Interviewer: What chemical problem does this site pose?

Designer: The target, a ferredoxin from Actinomycetes, presents loops rich in glycine and proline beside helical patches. An antibody Fv has to cover nonpolar surface there while satisfying the polar groups it shields from water. All structures and binding effects here are computed predictions, not laboratory measurements.

Interviewer: These are the sequences, numbered sequentially along each chain.

Target: MTSVTVDPGRCTAYGICVGIHPDVFSIPAGSPVAVVTRDVLTDDDLEDVQEAIRACPAQALTLVED

Starting Fv: VH: EVQLVQSGAEVKKPGESLKISCKGSGYTYKYLLIGWVRQMPGKGLEWMGIIILMSGFARYSPSFQGQVTISADKSITTAYLQWSSLKASDTAMYYCARFEYEGRTIVPGLWGQGTLVTVSS VL: DIVMTQTPLSSPVTLGQPASISCRSSQSIVDGYGDNMLSWLQQRPGQPPRLLIYEASNRFSGVPDRFSGSGAGTDFTLKISRVEAEDVGVYYCMQDRYGPYTFGGGTKVEIK

A model of the two together, with the target as the first chain:
């Protein structure tokens, strides 16, 4: 099972990840950082999530394989 | 030459709509971010919001949420700021800024020339 | 929201003398890498803002070496080693550690 995490200590909430995959990433009103809204990634999610990881300026996103 | 070119000054009455633009040249990044900044007469700078040009995803500072709309036309590398009903308190200079990658951060390295909006009876 | 407090509000200086501008954040703006997410902008009269310093101490491209930034955590300083006539304007600090991103109130540098 594959998931993705946001490191709140690194994230600066510019929103690039939300722009790439709004079903996986969100910046709720009042949140200082991005959050993950899908617990387990589907195979269809992976291409855009990997793109978000590459594009994140703070490198705050990490794939987790279990 | 890389520039942000904003639309010209506007003189409007309360209740009128307005859409101003910020056009980039030399676009090279898929995830280009454009921010909008308000400067009221004689006052400092305040972030209004940020848009990712290619996706159209916009985020607003809380005090501007619901007050303006930030949008984009990626085909001409242009961001927009618009009001459905202007108020006299919207009189200000409006700047756009482009964020650029610098190492592990992005920085507002390029600024438009500003658009003066005057709203008066 | 993180409040950015600048002092002084106005800094009249003699040409060729140093200027020092302080910015204090209401909470730490250090990220998980230990980088201070603080930028300094210059706005000359009648002009748009211009980036001078990012991450507290890194000079942006094209910025003269008389501009330097220092500080960490909540306390930051911009220094101009020898003020020139073209340095007249208003200087703003800005944090982008946490949304909403915020500016300081500005410090006006002018020639006396």
């Amino acid at each position: 099972m594959t998931s993705v995490t946001v490191d709140p200590g690194r994230c600066t909430a510019y929103g690039i990840c939300v722009g790439i995959h709004p079903d996986v990433f969100s910046i709720p009103a009042g949140s200082p950082v991005a959050v993950v809204t899908r617990d387990v990634l589907t195979d269809d999610d992976l291409e855009d999530v990997q793109e978000a990881i590459r594009a994140c300026p703070a490198q705050a996103l990490t794939l987790v394989e279990d | 030459e890389v520039q942000l070119v904003q639309s010209g000054a506007e003189v409007k009455k309360p209740g009128e709509s307005l859409k101003i633009s910020c056009k980039g040249s030399g676009y090279t990044y898929k995830y280009l971010l454009i921010g909008w900044v308000r400067q009221m007469p004689g006052k400092g700078l305040e972030w209004m919001g940020i848009i990712i040009l290619m996706s159209g995803f916009a985020r607003y500072s809380p005090s501007f949420q619901g007050q303006v709309t930030i949008s984009a036309d990626k085909s001409i590398t242009t961001a927009y700021l618009q009001w459905s009903s202007l108020k006299a308190s919207d009189t200000a200079m409006y700047y756009c800024a482009r964020f650029e990658y610098e190492g592990r951060t992005i920085v507002p390295g390029l600024w438009g020339q500003g658009t003066l909006v005057t709203v008066s009876s | 929201d993180i409040v950015m407090t600048q002092t002084p509000l106005s800094s009249p200086v003699t040409l060729g003398q140093p200027a020092s501008i302080s910015c204090r954040s209401s909470q730490s703006i250090v990220d998980g890498y230990g980088d201070n997410m603080l930028s300094w902008l210059q706005q000359r009269p009648g002009q748009p803002p211009r980036l001078l310093i990012y991450e507290a101490s890194n000079r942006f491209s094209g910025v003269p070496d008389r501009f330097s930034g220092s500080g960490a955590g909540t306390d930051f300083t911009l220094k101009i080693s020898r003020v020139e006539a073209e340095d007249v304007g208003v200087y703003y600090c800005m944090q982008d550690r946490y949304g909403p991103y915020t500016f300081g109130g500005g410090t006006k540098v002018e020639i006396k």

The parent is always the best design so far. How does the first trial, heavy F57N/Y101K, fare?

Designer: Predicted binding is reduced. In the parent, heavy F57 covers target G15, V18 and G19, while heavy Y101 rests on target P57 and hydrogen-bonds to the A55 backbone. The variant has no reliable placement, so lost aromatic packing is only a possible cause. The parent stays.

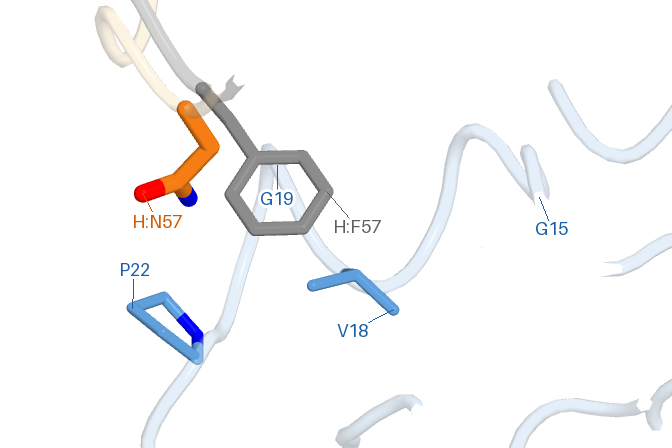
Heavy F57N near target G15, V18 and G19, with the old side chain gray, the new one orange and target residues blue. The close-ups each come from a single predicted structure, whose polar contacts are dashed; the text counts only contacts that most of the models share.

Interviewer: What about heavy I52L/F57Y?

Designer: This pair is expected to help, and it becomes the parent. Heavy L52 keeps isoleucine's contact with target I16 and also reaches G19. Heavy Y57 covers the same patch as phenylalanine, while light Y33 loses a hydrogen bond to target R10. Fuller coverage of the helix may explain the gain, though neither mutation is isolated.

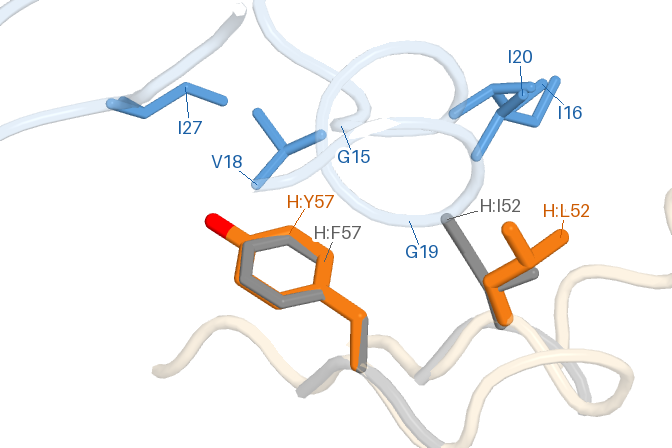
Heavy I52L/F57Y beside target G15, I16, V18 and G19.

Interviewer: And heavy I106V?

Designer: Predicted binding is improved, so valine is carried forward. Both side chains touch target Y14 and P57 from CDR-H3, and the contacts don't explain the difference. Being one carbon smaller, valine may fit with less strain.

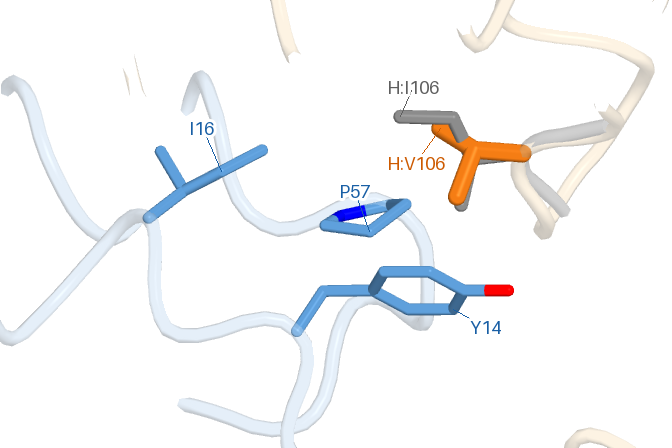
Heavy I106V with target Y14, I16 and P57.

Interviewer: What does heavy K30R/Y31F do?

Designer: It is predicted to be harmful and is dropped. Arginine preserves lysine's salt bridge from CDR-H1 to target E51. Phenylalanine lacks tyrosine's hydroxyl, and heavy position 31 loses both its hydrogen bond to target E51 and its contact with I16. That is a plausible cost, although the arginine could contribute.

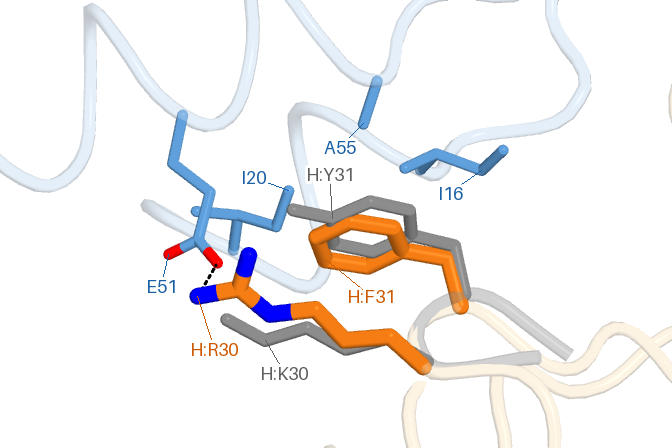
Heavy K30R/Y31F near target I16, I20, E51 and A55.

Interviewer: How about light R97Y/Y101P?

Designer: Predicted binding is greatly reduced. In the parent's CDR-L3, light R97 hydrogen-bonds to the target backbone at P8, G9 and C11, and light Y101 does so at T12, A13 and Y14. Their replacements only graze this loop, and light D96 loses its hold on target Y14. A new backbone bond from light G99 to target T12 apparently cannot compensate.

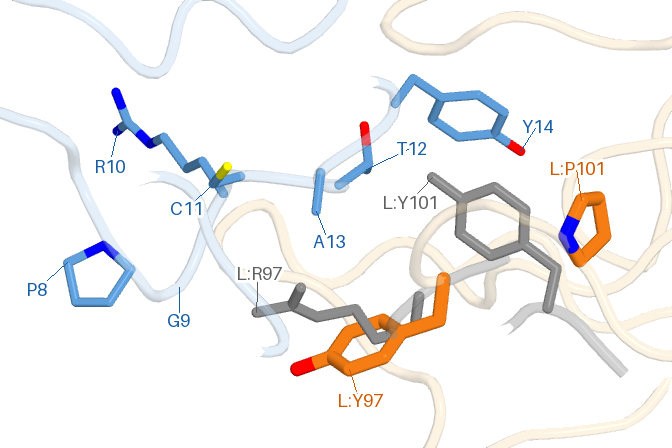
Light R97Y/Y101P along target P8 through Y14.

Interviewer: And heavy F99Y/V106F?

Designer: This is expected to be a much weaker binder. Heavy position 99 still contacts target Y14, and heavy F106 adds target I16 to valine's contacts. Despite other gains on the light chain, light D96 stops packing against target Y14, heavy L33 against I16, and heavy Y101 against A55. Added bulk may be displacing neighbours.

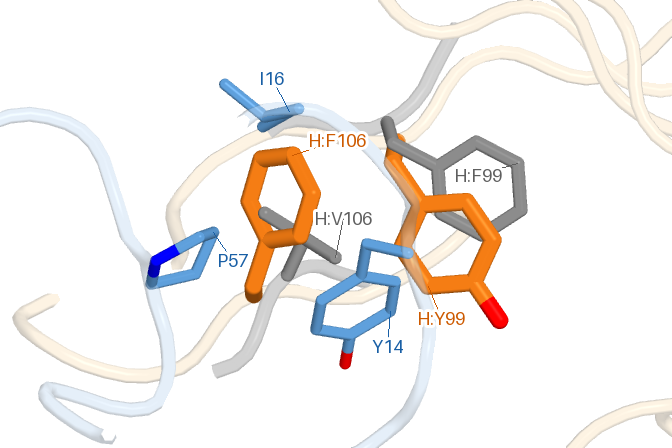
Heavy F99Y/V106F beside target Y14, I16 and P57.

Interviewer: What happens with heavy I50F and light Y33S?

Designer: Together they are expected to hurt badly. Heavy I50 sits against target Y14, which phenylalanine only brushes. At light position 33, serine hydrogen-bonds to target R10 but gives up tyrosine's packing on R10 and A58 and its bond to the A58 backbone. Heavy R104 also lies near target R10, suggesting charge repulsion alongside poorer packing.

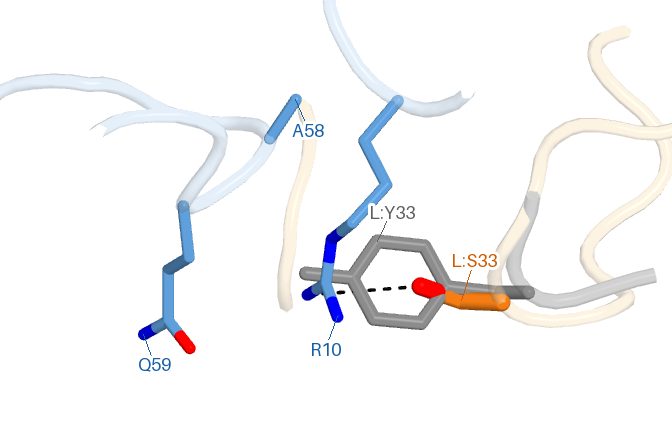
Light Y33S with target R10, A58 and Q59.

Interviewer: How does heavy Y57Q with light G32P compare?

Designer: Predicted binding is sharply reduced, with no dependable structure for the complex. Glutamine removes the ring lying over target G15, V18 and G19. Light G32 shares a backbone hydrogen bond with target G9, which proline, rigid and lacking an amide hydrogen, could disrupt.

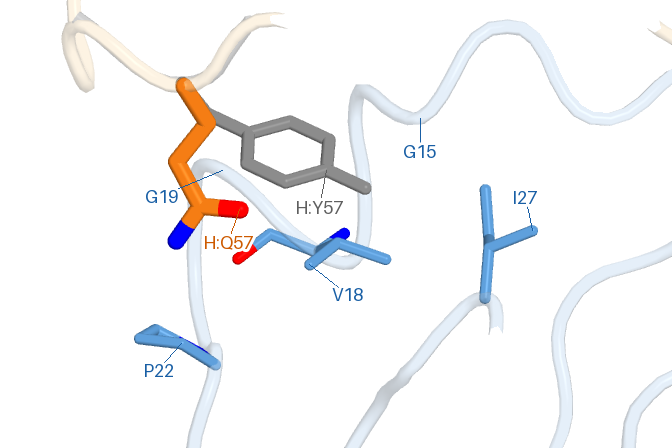
Heavy Y57Q laid onto the parent's pose near target G15, V18 and G19.

Interviewer: And heavy R59W?

Designer: It is predicted to be very harmful. Heavy R59, in CDR-H2, hydrogen-bonds to the target's A13 backbone and leans on I27. The variant's position is uncertain, but a broad, stiff indole probably cannot reproduce arginine's flexible reach.

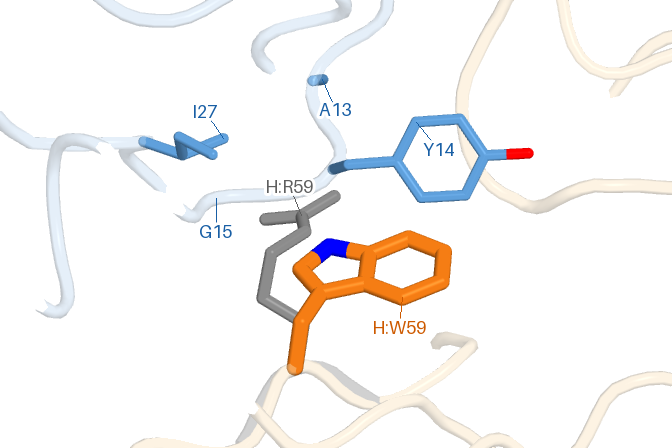
Heavy R59W laid onto the parent's pose beside target A13, Y14 and I27.

Interviewer: What about heavy Y101F/V106W?

Designer: A far weaker binder is expected. Phenylalanine removes the hydroxyl available to the target's A55 backbone, and tryptophan puts a large ring where valine meets target Y14 and P57. Without a trustworthy pose, lost bonding and crowding remain inferences.

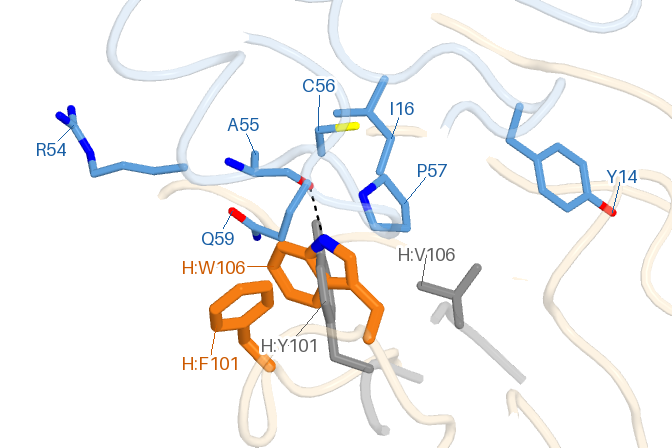
Heavy Y101F/V106W near target Y14, I16, A55 and P57.

Interviewer: And heavy L33D with light D31G?

Designer: Predicted binding is strongly reduced, and the docking is unresolved. Heavy L33 contacts target Y14 and I16, a largely nonpolar surface where burying a carboxylate should be costly. Light D31 only skims target G9, but glycine could loosen CDR-L1. The parent remains heavy I52L/F57Y/I106V.

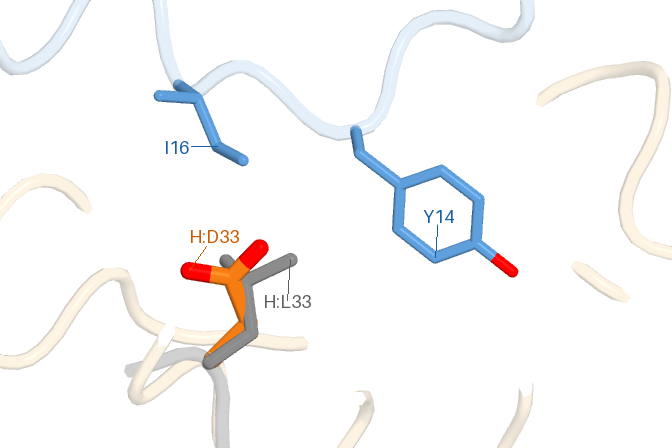
Heavy L33D laid onto the parent's pose with target Y14 and I16.

Interviewer: What happens with heavy F99Y and light G32S?

Designer: The pair is predicted to be helpful, and both are kept. Serine retains glycine's backbone bond to target G9, adding a side-chain hydrogen bond and packing there. Heavy Y99 still lies against target Y14. Light Y33 trades its contacts with target A58 for a hydrogen bond to R10. Serine's grip may explain the gain, but credit cannot be divided. The result does suggest that heavy V106F is the main burden in F99Y/V106F.

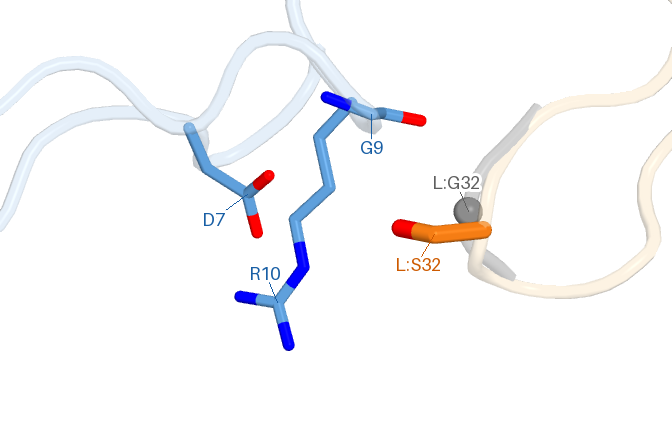
Light G32S beside target D7, G9 and R10.

Interviewer: How about heavy R59W/Y101W?

Designer: It is expected to hurt severely, and no clear pose emerges. The mutations replace side chains that hydrogen-bond to the target backbone at A13 and A55. Heavy R59W alone is already very unfavorable in the earlier parent, so this says little about heavy Y101W.

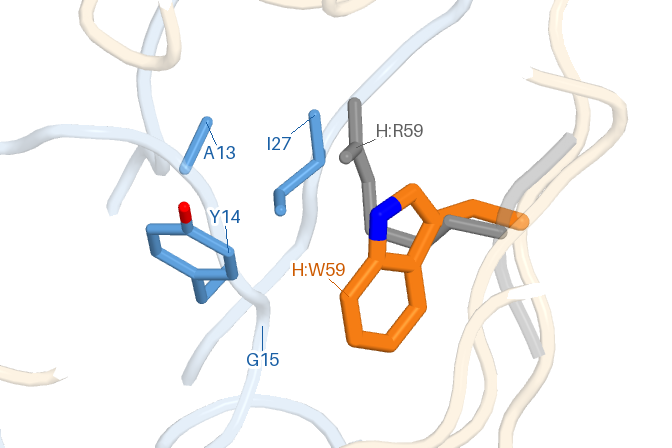
Heavy R59W laid onto the parent's pose near target A13, G15 and I27.

Interviewer: And light R97D/G99L?

Designer: Predicted binding is greatly reduced. Aspartate is short and cannot donate the hydrogen bonds that arginine offers the target backbone at P8, G9 and C11. Leucine adds bulk where light G99 just grazes target P32. Either could matter, as the variant cannot be placed reliably.

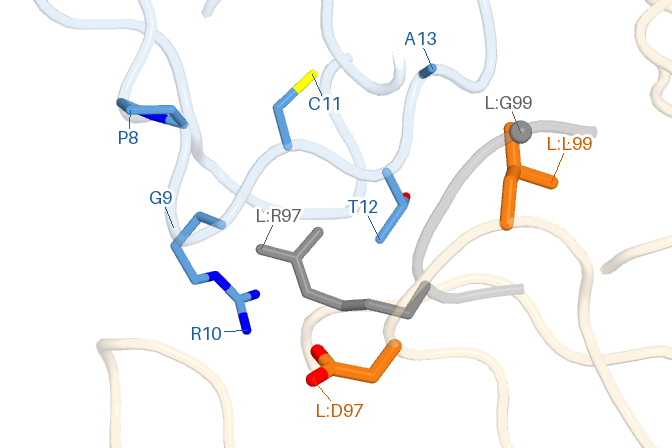
Light R97D/G99L along target P8 through A13.

Interviewer: What does heavy Y31L with light S32E do?

Designer: It is predicted to be highly harmful, leaving the pose uncertain. Leucine cannot supply tyrosine's hydrogen bond to target E51 and may cover I16, I20 and A55 less well. Glutamate puts a long, charged side chain where serine fits closely against target G9.

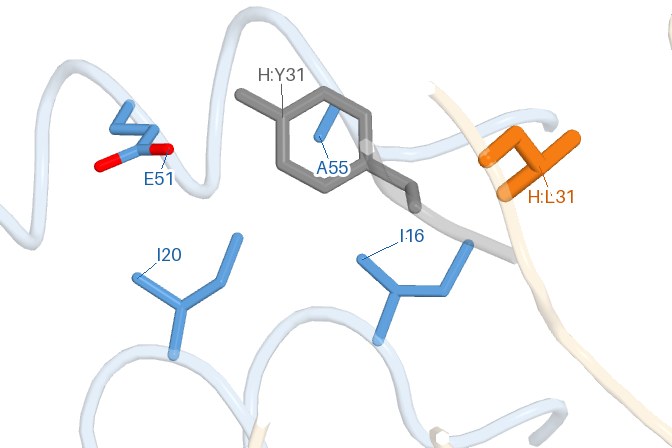
Heavy Y31L laid onto the parent's pose with target I16, I20, E51 and A55.

Interviewer: And light D96R?

Designer: That is expected to be a much weaker binder. Arginine still hydrogen-bonds to target Y14 but loses aspartate's packing against it, and heavy I50 and Y99 lose theirs too. The longer, oppositely charged side chain probably disturbs the pocket around that ring, so keeping a hydrogen bond need not preserve the fit.

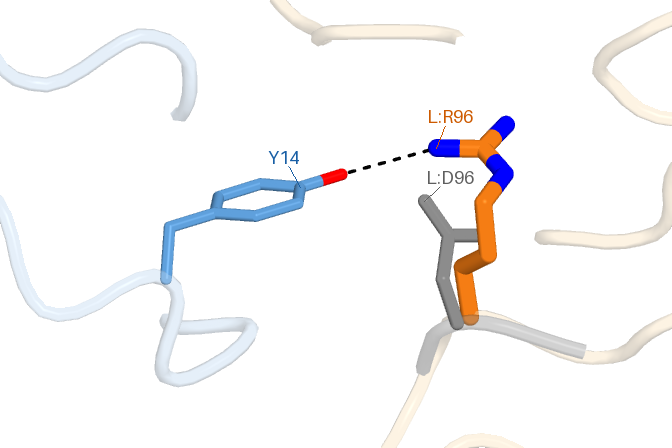
Light D96R beside target Y14.

Interviewer: Which design ranks best overall?

Designer: The one carrying heavy I52L/F57Y/F99Y/I106V and light G32S. Its predicted binding is greatly improved over the start, and its interface is confidently modelled.

Final Fv: VH: EVQLVQSGAEVKKPGESLKISCKGSGYTYKYLLIGWVRQMPGKGLEWMGIILLMSGYARYSPSFQGQVTISADKSITTAYLQWSSLKASDTAMYYCARYEYEGRTVVPGLWGQGTLVTVSS VL: DIVMTQTPLSSPVTLGQPASISCRSSQSIVDSYGDNMLSWLQQRPGQPPRLLIYEASNRFSGVPDRFSGSGAGTDFTLKISRVEAEDVGVYYCMQDRYGPYTFGGGTKVEIK

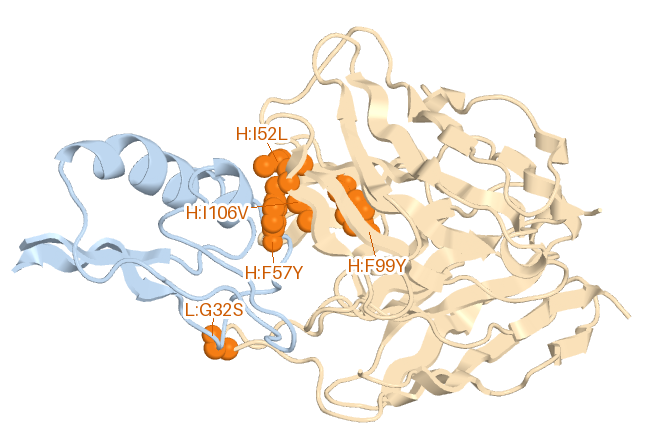
The final complex, with the target pale blue, the binder pale orange and side chains that differ from the start as orange spheres.

Interviewer: What does this target want from a binder?

Designer: The predictions favor a close-fitting pocket around target Y14, formed by heavy L33, I50, Y99 and V106 with light D96 and Y101. Small valine suits heavy position 106, and short aspartate suits light position 96.

They also favor hydrogen-bond donors facing the target's backbone: arginine at heavy 59 and light 97, tyrosine at position 101 of both chains, and serine at light 32. Over the helices, they prefer heavy L52, an aromatic ring at heavy 57, and heavy Y31, which joins heavy K30 in engaging target E51.

They disfavor extra bulk or altered charge in the pocket, removal of backbone-binding donors, and polar, ringless replacements for interface aromatics. Most of these preferences rest on paired mutations, so the evidence is most direct at heavy 59, heavy 106 and light 96.